Researcher: The target is Arabidopsis thaliana chloroplastic pyridoxal reductase, PLR1: CSNNTSNITTFKPLKLPLFWPWQKVKMGPLSVSPMGFGTWAWGNQLLWGYQTSMDDQLQQAFELALENGINLFDTADSYGTGRLNGQSERLLGKFIKESQGLKGKQNEVVVATKFAAYPWRLTSGQFVNACRASLDRLQIDQLGIGQLHWSTASYAPLQELVLWDGLVQMYEKGLVRAVGVSNYGPQQLVKIHDYLKTRGVPLCSAQVQFSLLSMGKEQLEIKSICDELGIRLISYSPLGLGMLTGKYSSSKLPTGPRSLLFRQILPGLEPLLLALSEIAKKRGKTMPQVAINWCICKGTVPIPGIKSVRHVEDNLGALGWKLTNDEQLQLEYAAKESPKSMIQNIFQTR

The starting nanobody is: QVQLVETGGGLVQPGGSLRLSCTASGFTFSNWAMHWVRQAPGKGLEWLSGMFPSGGTTSYADSVKGRFTISRDNAKNTLYLQMNSLQPDDTAVYFCARETLFLGYQNFMDYWGQGTQVTVSS

Here is the predicted structure of the unmutated complex.
Amino acid sequence: CSNNTSNITTFKPLKLPLFWPWQKVKMGPLSVSPMGFGTWAWGNQLLWGYQTSMDDQLQQAFELALENGINLFDTADSYGTGRLNGQSERLLGKFIKESQGLKGKQNEVVVATKFAAYPWRLTSGQFVNACRASLDRLQIDQLGIGQLHWSTASYAPLQELVLWDGLVQMYEKGLVRAVGVSNYGPQQLVKIHDYLKTRGVPLCSAQVQFSLLSMGKEQLEIKSICDELGIRLISYSPLGLGMLTGKYSSSKLPTGPRSLLFRQILPGLEPLLLALSEIAKKRGKTMPQVAINWCICKGTVPIPGIKSVRHVEDNLGALGWKLTNDEQLQLEYAAKESPKSMIQNIFQTR
Amino acid sequence: QVQLVETGGGLVQPGGSLRLSCTASGFTFSNWAMHWVRQAPGKGLEWLSGMFPSGGTTSYADSVKGRFTISRDNAKNTLYLQMNSLQPDDTAVYFCARETLFLGYQNFMDYWGQGTQVTVSS
Repeated sequence: CSNNTSNITTFKPLKLPLFWPWQKVKMGPLSVSPMGFGTWAWGNQLLWGYQTSMDDQLQQAFELALENGINLFDTADSYGTGRLNGQSERLLGKFIKESQGLKGKQNEVVVATKFAAYPWRLTSGQFVNACRASLDRLQIDQLGIGQLHWSTASYAPLQELVLWDGLVQMYEKGLVRAVGVSNYGPQQLVKIHDYLKTRGVPLCSAQVQFSLLSMGKEQLEIKSICDELGIRLISYSPLGLGMLTGKYSSSKLPTGPRSLLFRQILPGLEPLLLALSEIAKKRGKTMPQVAINWCICKGTVPIPGIKSVRHVEDNLGALGWKLTNDEQLQLEYAAKESPKSMIQNIFQTR
Repeated sequence: QVQLVETGGGLVQPGGSLRLSCTASGFTFSNWAMHWVRQAPGKGLEWLSGMFPSGGTTSYADSVKGRFTISRDNAKNTLYLQMNSLQPDDTAVYFCARETLFLGYQNFMDYWGQGTQVTVSS
């Protein structure tokens, strides 16, 4: 009997989704996947070894993420080394435009970008123009989230008010669907939230370094404030630049400048790495999957980096399951027992 | 006013040696990890070596390990790179750079010198 149902292949045996639609998280007016991906490595020659010959694999990795329900992609106008300034945004825009799975649905991808608080951005109009430049590089008409990349409160408080007005204008002009901040500490986060609220602009996201290597008192306070104010925390560097992967040891360091940091910190992580390894083995998962799942269990949206198809495949395995409360406490205790942790971003305010 | 100024580049024969210096100003040099990076003609940036603020911990790229030695003199606000057994493929502009903890900005390093040219002619 011939198979005449080939045109109904849309009903192929379905792979179970990595997460269900009701597991998406609210971020202001947006509904985002419980994990997103960061694009810091796209154009980063020095830290991540970017070469243009990698673009096809990056595009395939992007498509794999989309096929598995990921809709949040984080970039910044500062991503890219040297002549590749802005390259991360250009690549993301290219991949969105070229995606066959997104044809006619490009607005279903939530693009989050960040605008650097450069010293020459001294008027709200200049900050709005930075957003327009990002939209141009991305080849889209509207961002999902426009984020101020860091606060200038500690060295240029008058500039900061101008940048906040720029965020208000981006929102009012419809250039962004939502507004966020990055590297804001607890006090400054409350201040910008209140400032935007009196101007009719909700603060929808805050992005900070948050991981088993960066969960000290201040980071937990930021999380608590976000919960209280309805702000979604986006956690960057959920794998500690690779320290939580289990790939490295004192005798097997990463290439490049990360090796110096790994020499300082990695030997002090033994309790945490053992706990990660034990739980990963017990659950049939990888150490990266456990570390990312922990961030999800804490109510944050982690954004591990995209460097290859293999990395995306592994990171997607962080979805579809949850650490038990006991497993979370075990990891947190092991992290506190570890004599080393990641140093916090120097621009994070109080 | 963070400034990093590299000196000591030049023309050298294969097998020769050079010592590069990087003089820092505008920040408390002794508190910062520092790095050497190079860019060969027509190629991307290549990290070479890094050193902790105290000078106790160093790390090297495989391509230069055993030939290059990073050091610093915190009293003189100066970072050094001793380059031995130079080969033609070491020809590049050499930069010193200050490590930042601001992840996601300027790719791990926030301030760079203008660089010094090293040419190894065979």

How does it sit?

Modeller: All structures and binding effects here are computed, not measured. Numbering is sequential along each chain, not by antibody convention. CDR3 reaches target loops around N44, W150 and I346, while CDR2 meets the helical stretch from S259 to Q264. The binder's framework contributes too, with V37 and W112 against target L46.

Researcher: What does F102->S do?

Modeller: F102 in CDR3 rests against target W150, N345 and F347. The mutation is predicted to be harmless, and the parent, the best design so far, stays. Serine hydrogen-bonds to target N345, perhaps offsetting the lost aromatic packing.

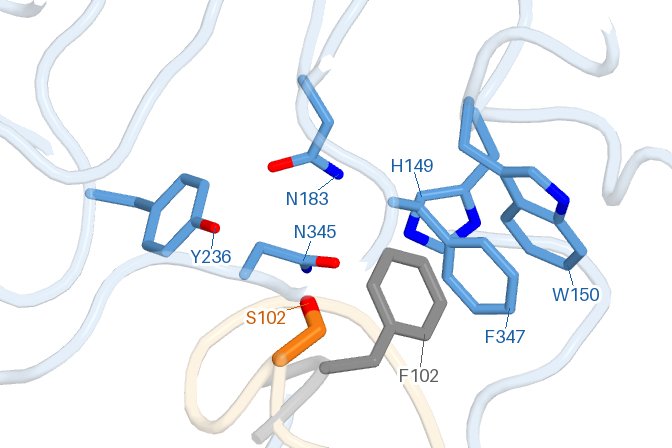
F102->S near target W150, N345 and F347, with the old side chain gray, the new orange and target residues blue. These views use one predicted model apiece and draw its polar contacts as dashes; only those that persist from model to model count as bonds in the text.

Researcher: And W47->L?

Modeller: This framework tryptophan lies against target G256 and P257. Leucine is predicted to be very harmful and is dropped. No reliable pose emerges, so the broad ring may be needed to seat the binder.

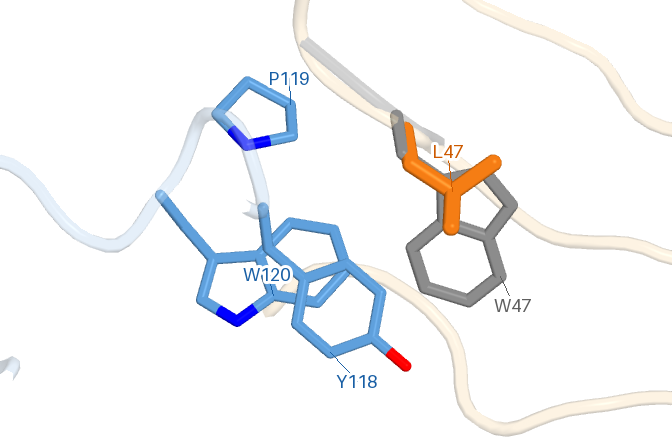
W47->L with the parent overlaid, showing target Y118, P119 and W120.

Researcher: What about N107->Q?

Modeller: N107 in CDR3 hydrogen-bonds to target N44 and touches T81. Lengthening it is predicted to be harmless, leaving the parent unchanged. The binder shifts and glutamine only grazes target L46 and T81, suggesting that the original amide contributes little.

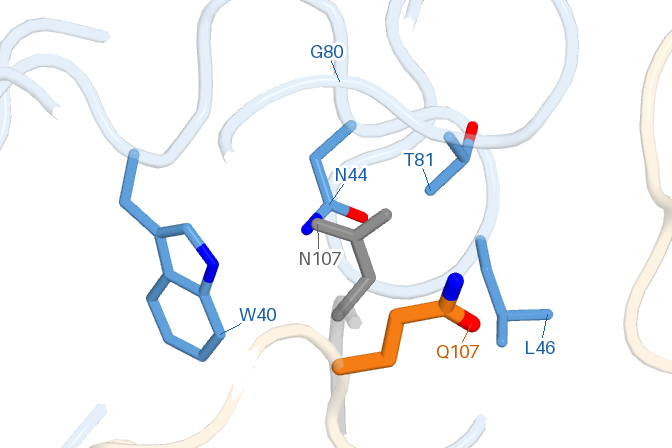
N107->Q beside target N44, L46 and T81.

Researcher: And N107->D?

Modeller: It replaces the same asparagine, by target N44 and T81. Predicted to be very helpful, it gives the new parent. Aspartate hydrogen-bonds to both residues and to the target backbone at Q45, L46 and L47. Its carboxylate probably suits the backbone NH groups of this loop better than a neutral amide does.

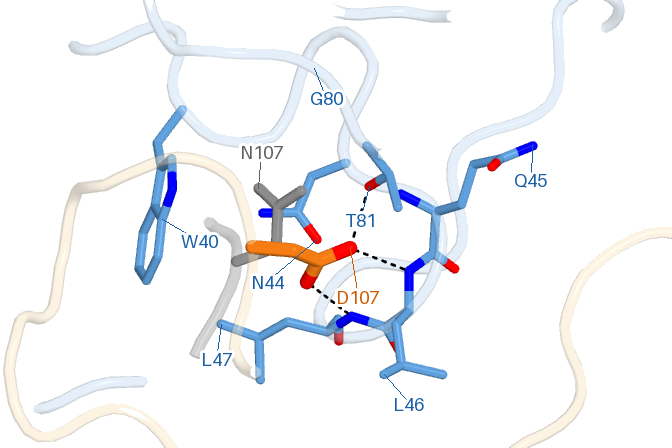
N107->D beside target N44, Q45, L46, L47 and T81.

Researcher: How does W47->L + Q106->L fare?

Modeller: Binder W47 covers target G256 and P257. Q106 in CDR3 touches target S78 and hydrogen-bonds through its backbone to W40 and N44. The pair is predicted to be very harmful and is discarded. The pose is uncertain, and since W47->L alone does similar damage, Q106->L cannot be judged.

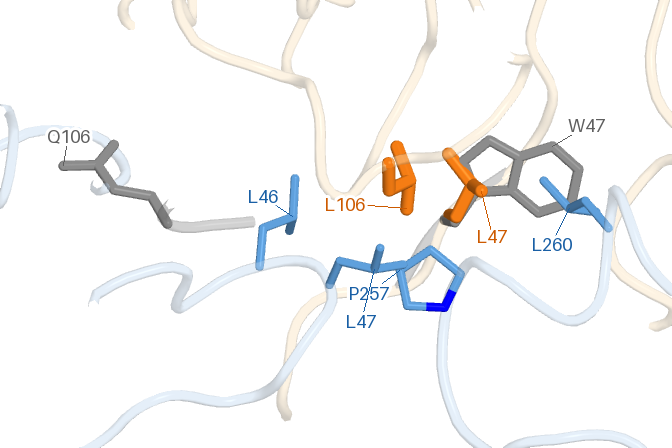
W47->L + Q106->L with the parent overlaid, showing target L46, L47, P257 and L260.

Researcher: What about Y105->F + D107->I?

Modeller: Y105 in CDR3 contacts target S78, Y118 and W150, while D107 holds the target's N44 loop. This round is predicted to be very harmful, so the parent stands. There is no dependable pose. Isoleucine cannot make aspartate's side-chain hydrogen bonds, a likely cause, though the lost tyrosine hydroxyl could matter too.

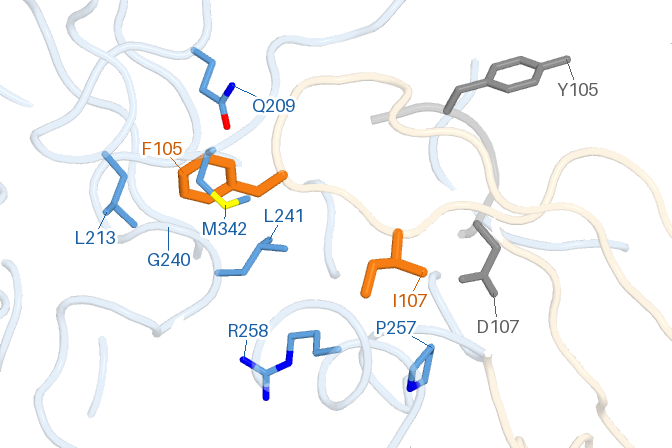
Y105->F + D107->I with the parent overlaid, showing target L241, P257 and R258.

Researcher: And Q106->M + F108->W?

Modeller: The side chain of Q106 meets target S78, and F108, also in CDR3, meets target L47 and P257. Together the mutations are predicted to be harmless, but are not carried forward. Tryptophan additionally reaches target L241, R258 and L261, while methionine keeps the backbone bonds but leaves S78. Gains and losses may cancel.

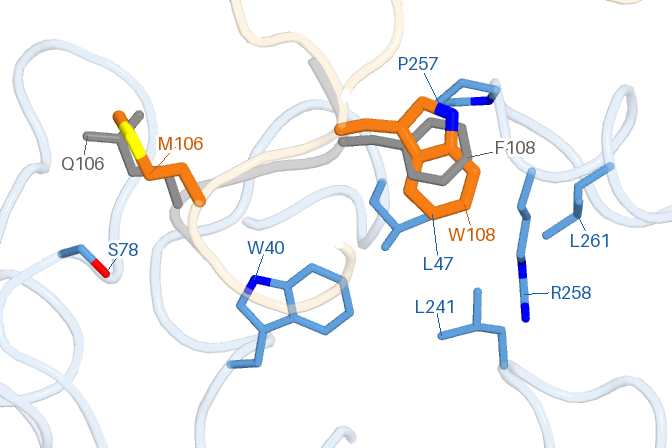
Q106->M + F108->W among target L47, S78, L241, P257 and L261.

Researcher: What happens with F52->T + Q106->K?

Modeller: F52 in CDR2 touches target Q264, and Q106 still sits by target S78. The combination is predicted to be helpful and becomes the parent. Threonine contacts target L260 and Q264. Lysine keeps glutamine's contacts and adds packing and a hydrogen bond with target Y118. Its long, polar-tipped chain plausibly suits that spot, but neither mutation is tested alone.

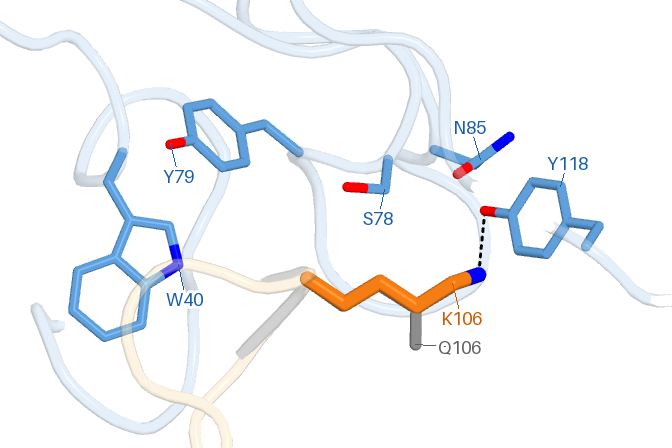
Q106->K near target S78, N85 and Y118.

Researcher: And F102->D + D107->L?

Modeller: F102 lies against target H149, W150, N345 and F347, and D107 bonds to target T81 and the backbone of L46 and L47. Changing both is predicted to be very harmful, and neither is kept. The new aspartate retains only target F347, while leucine merely brushes W40. Since position 102 tolerates serine, losing D107 is the likelier cause, although the new charge may contribute.

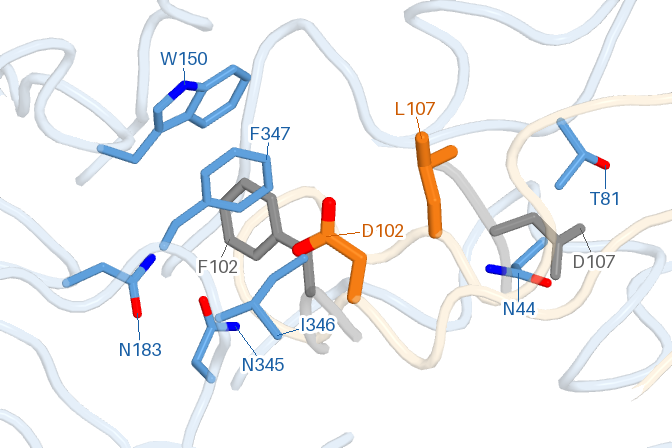
F102->D + D107->L near target N44, T81, W150 and F347.

Researcher: What about L101->Y + F108->W?

Modeller: L101 in CDR3 touches target I346 and pairs with its backbone, while F108 rests on target L47 and P257. This variant, predicted to be helpful, takes over as parent. Both residues keep those contacts, with tyrosine adding target I343 and tryptophan adding L241 and L261. The larger rings probably cover these hydrophobic surfaces better, though the credit cannot be divided.

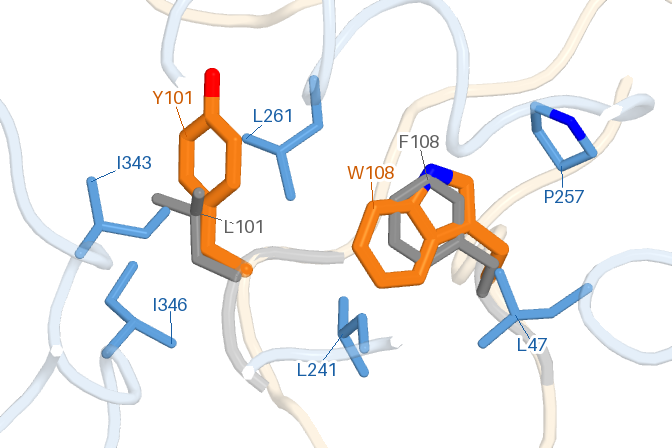
L101->Y + F108->W among target L241, L261, I343 and I346.

Researcher: How about W47->T?

Modeller: The binder's tryptophan still lies over target G256 and P257. Threonine there is predicted to be very harmful, and the parent remains. As with leucine, no trustworthy pose results, again suggesting that a smaller side chain cannot replace the ring.

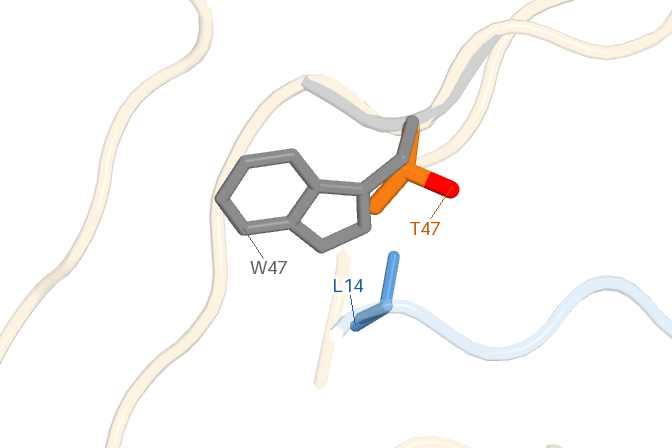
W47->T with the parent overlaid, showing target L14.

Researcher: And W47->M + W108->F?

Modeller: Both binder tryptophans touch target P257, with W47 also on G256 and W108 on target L47, L241 and L261. Replacing them is predicted to be very harmful, so both stay. The binder has no clear placement. Earlier parents dock with F108, which points to losing W47 as the main cause.

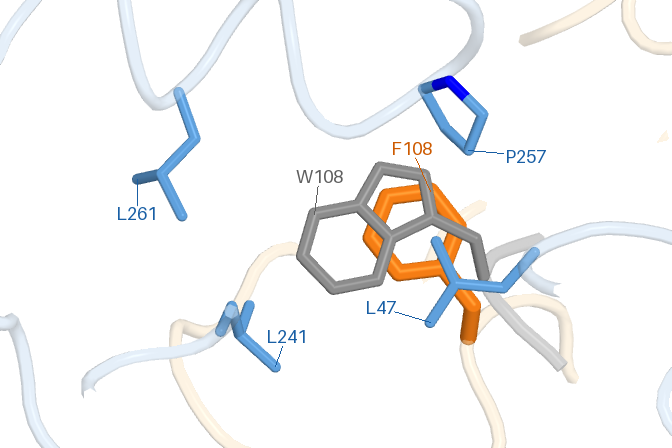
W108->F near target L47, L241, P257 and L261.

Researcher: What does Y101->I + M109->Q do?

Modeller: Y101 contacts target I343 and I346, and M109 in CDR3 lies against target L46 and P257. The pair is predicted to be very harmful and is set aside. The binder moves, putting isoleucine by target L47, L241, P257 and R258, while glutamine scarcely reaches G82. A polar amide may suit methionine's hydrophobic site poorly, but either mutation could be responsible.

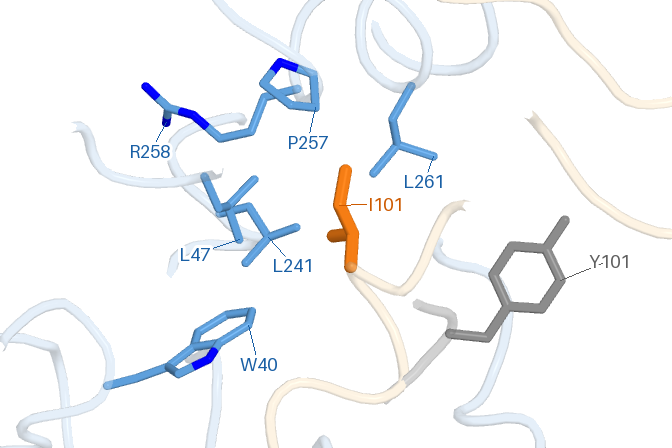
Y101->I with the parent overlaid, showing target L47, L241, P257 and R258.

Researcher: And F102->K + L103->V?

Modeller: F102 meets target W150, N345 and F347. Its neighbour L103 touches target Y236 and bonds through its backbone to N345. These mutations are predicted to be harmless, and the parent is unchanged. Lysine lies along target I346 and F347, while valine keeps leucine's contacts and adds packing with W40 and N345. This part of CDR3 seems adaptable.

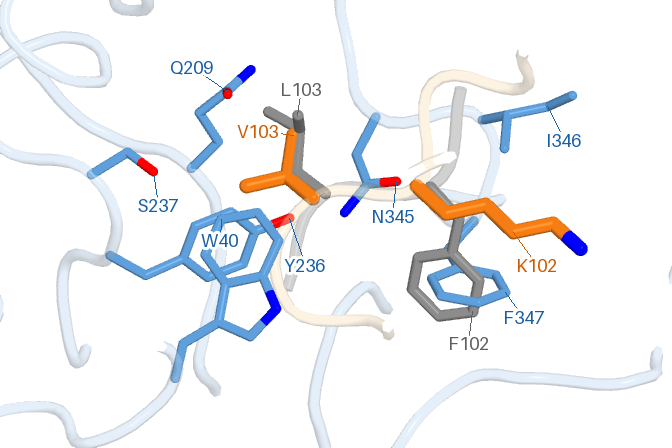
F102->K + L103->V among target W40, Y236, N345, I346 and F347.

Researcher: Which design ranks highest overall?

Modeller: The one carrying F52->T + L101->Y + Q106->K + N107->D + F108->W, predicted to be far better than the start, with a confidently modelled interface: QVQLVETGGGLVQPGGSLRLSCTASGFTFSNWAMHWVRQAPGKGLEWLSGMTPSGGTTSYADSVKGRFTISRDNAKNTLYLQMNSLQPDDTAVYFCARETYFLGYKDWMDYWGQGTQVTVSS

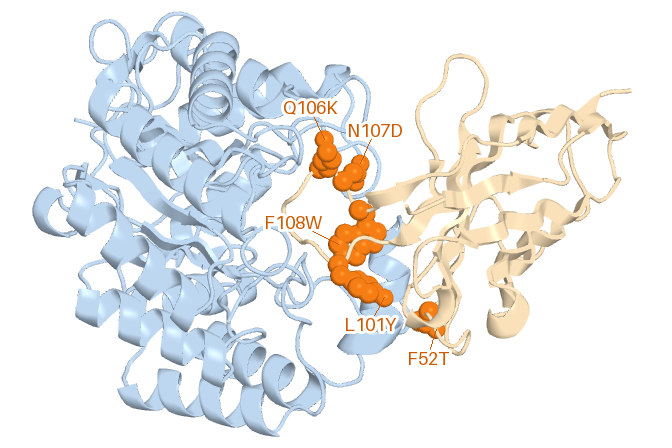
The whole final complex, with the target pale blue, the binder pale orange and side chains that differ from the start as orange spheres.

Researcher: What does this target want from a binder?

Modeller: The predictions most clearly favor aspartate at binder position 107, bonding to the target backbone from Q45 to L47, and tryptophan at binder position 47, over target G256 and P257. On evidence from pairs only, they also favor large aromatics at 101 and 108 against hydrophobic patches, and threonine at 52 together with lysine at 106, which reaches target Y118. Binder position 102 is more forgiving. They argue against shrinking W47, putting an aliphatic residue at 107, or combining isoleucine at 101 with a polar glutamine at 109.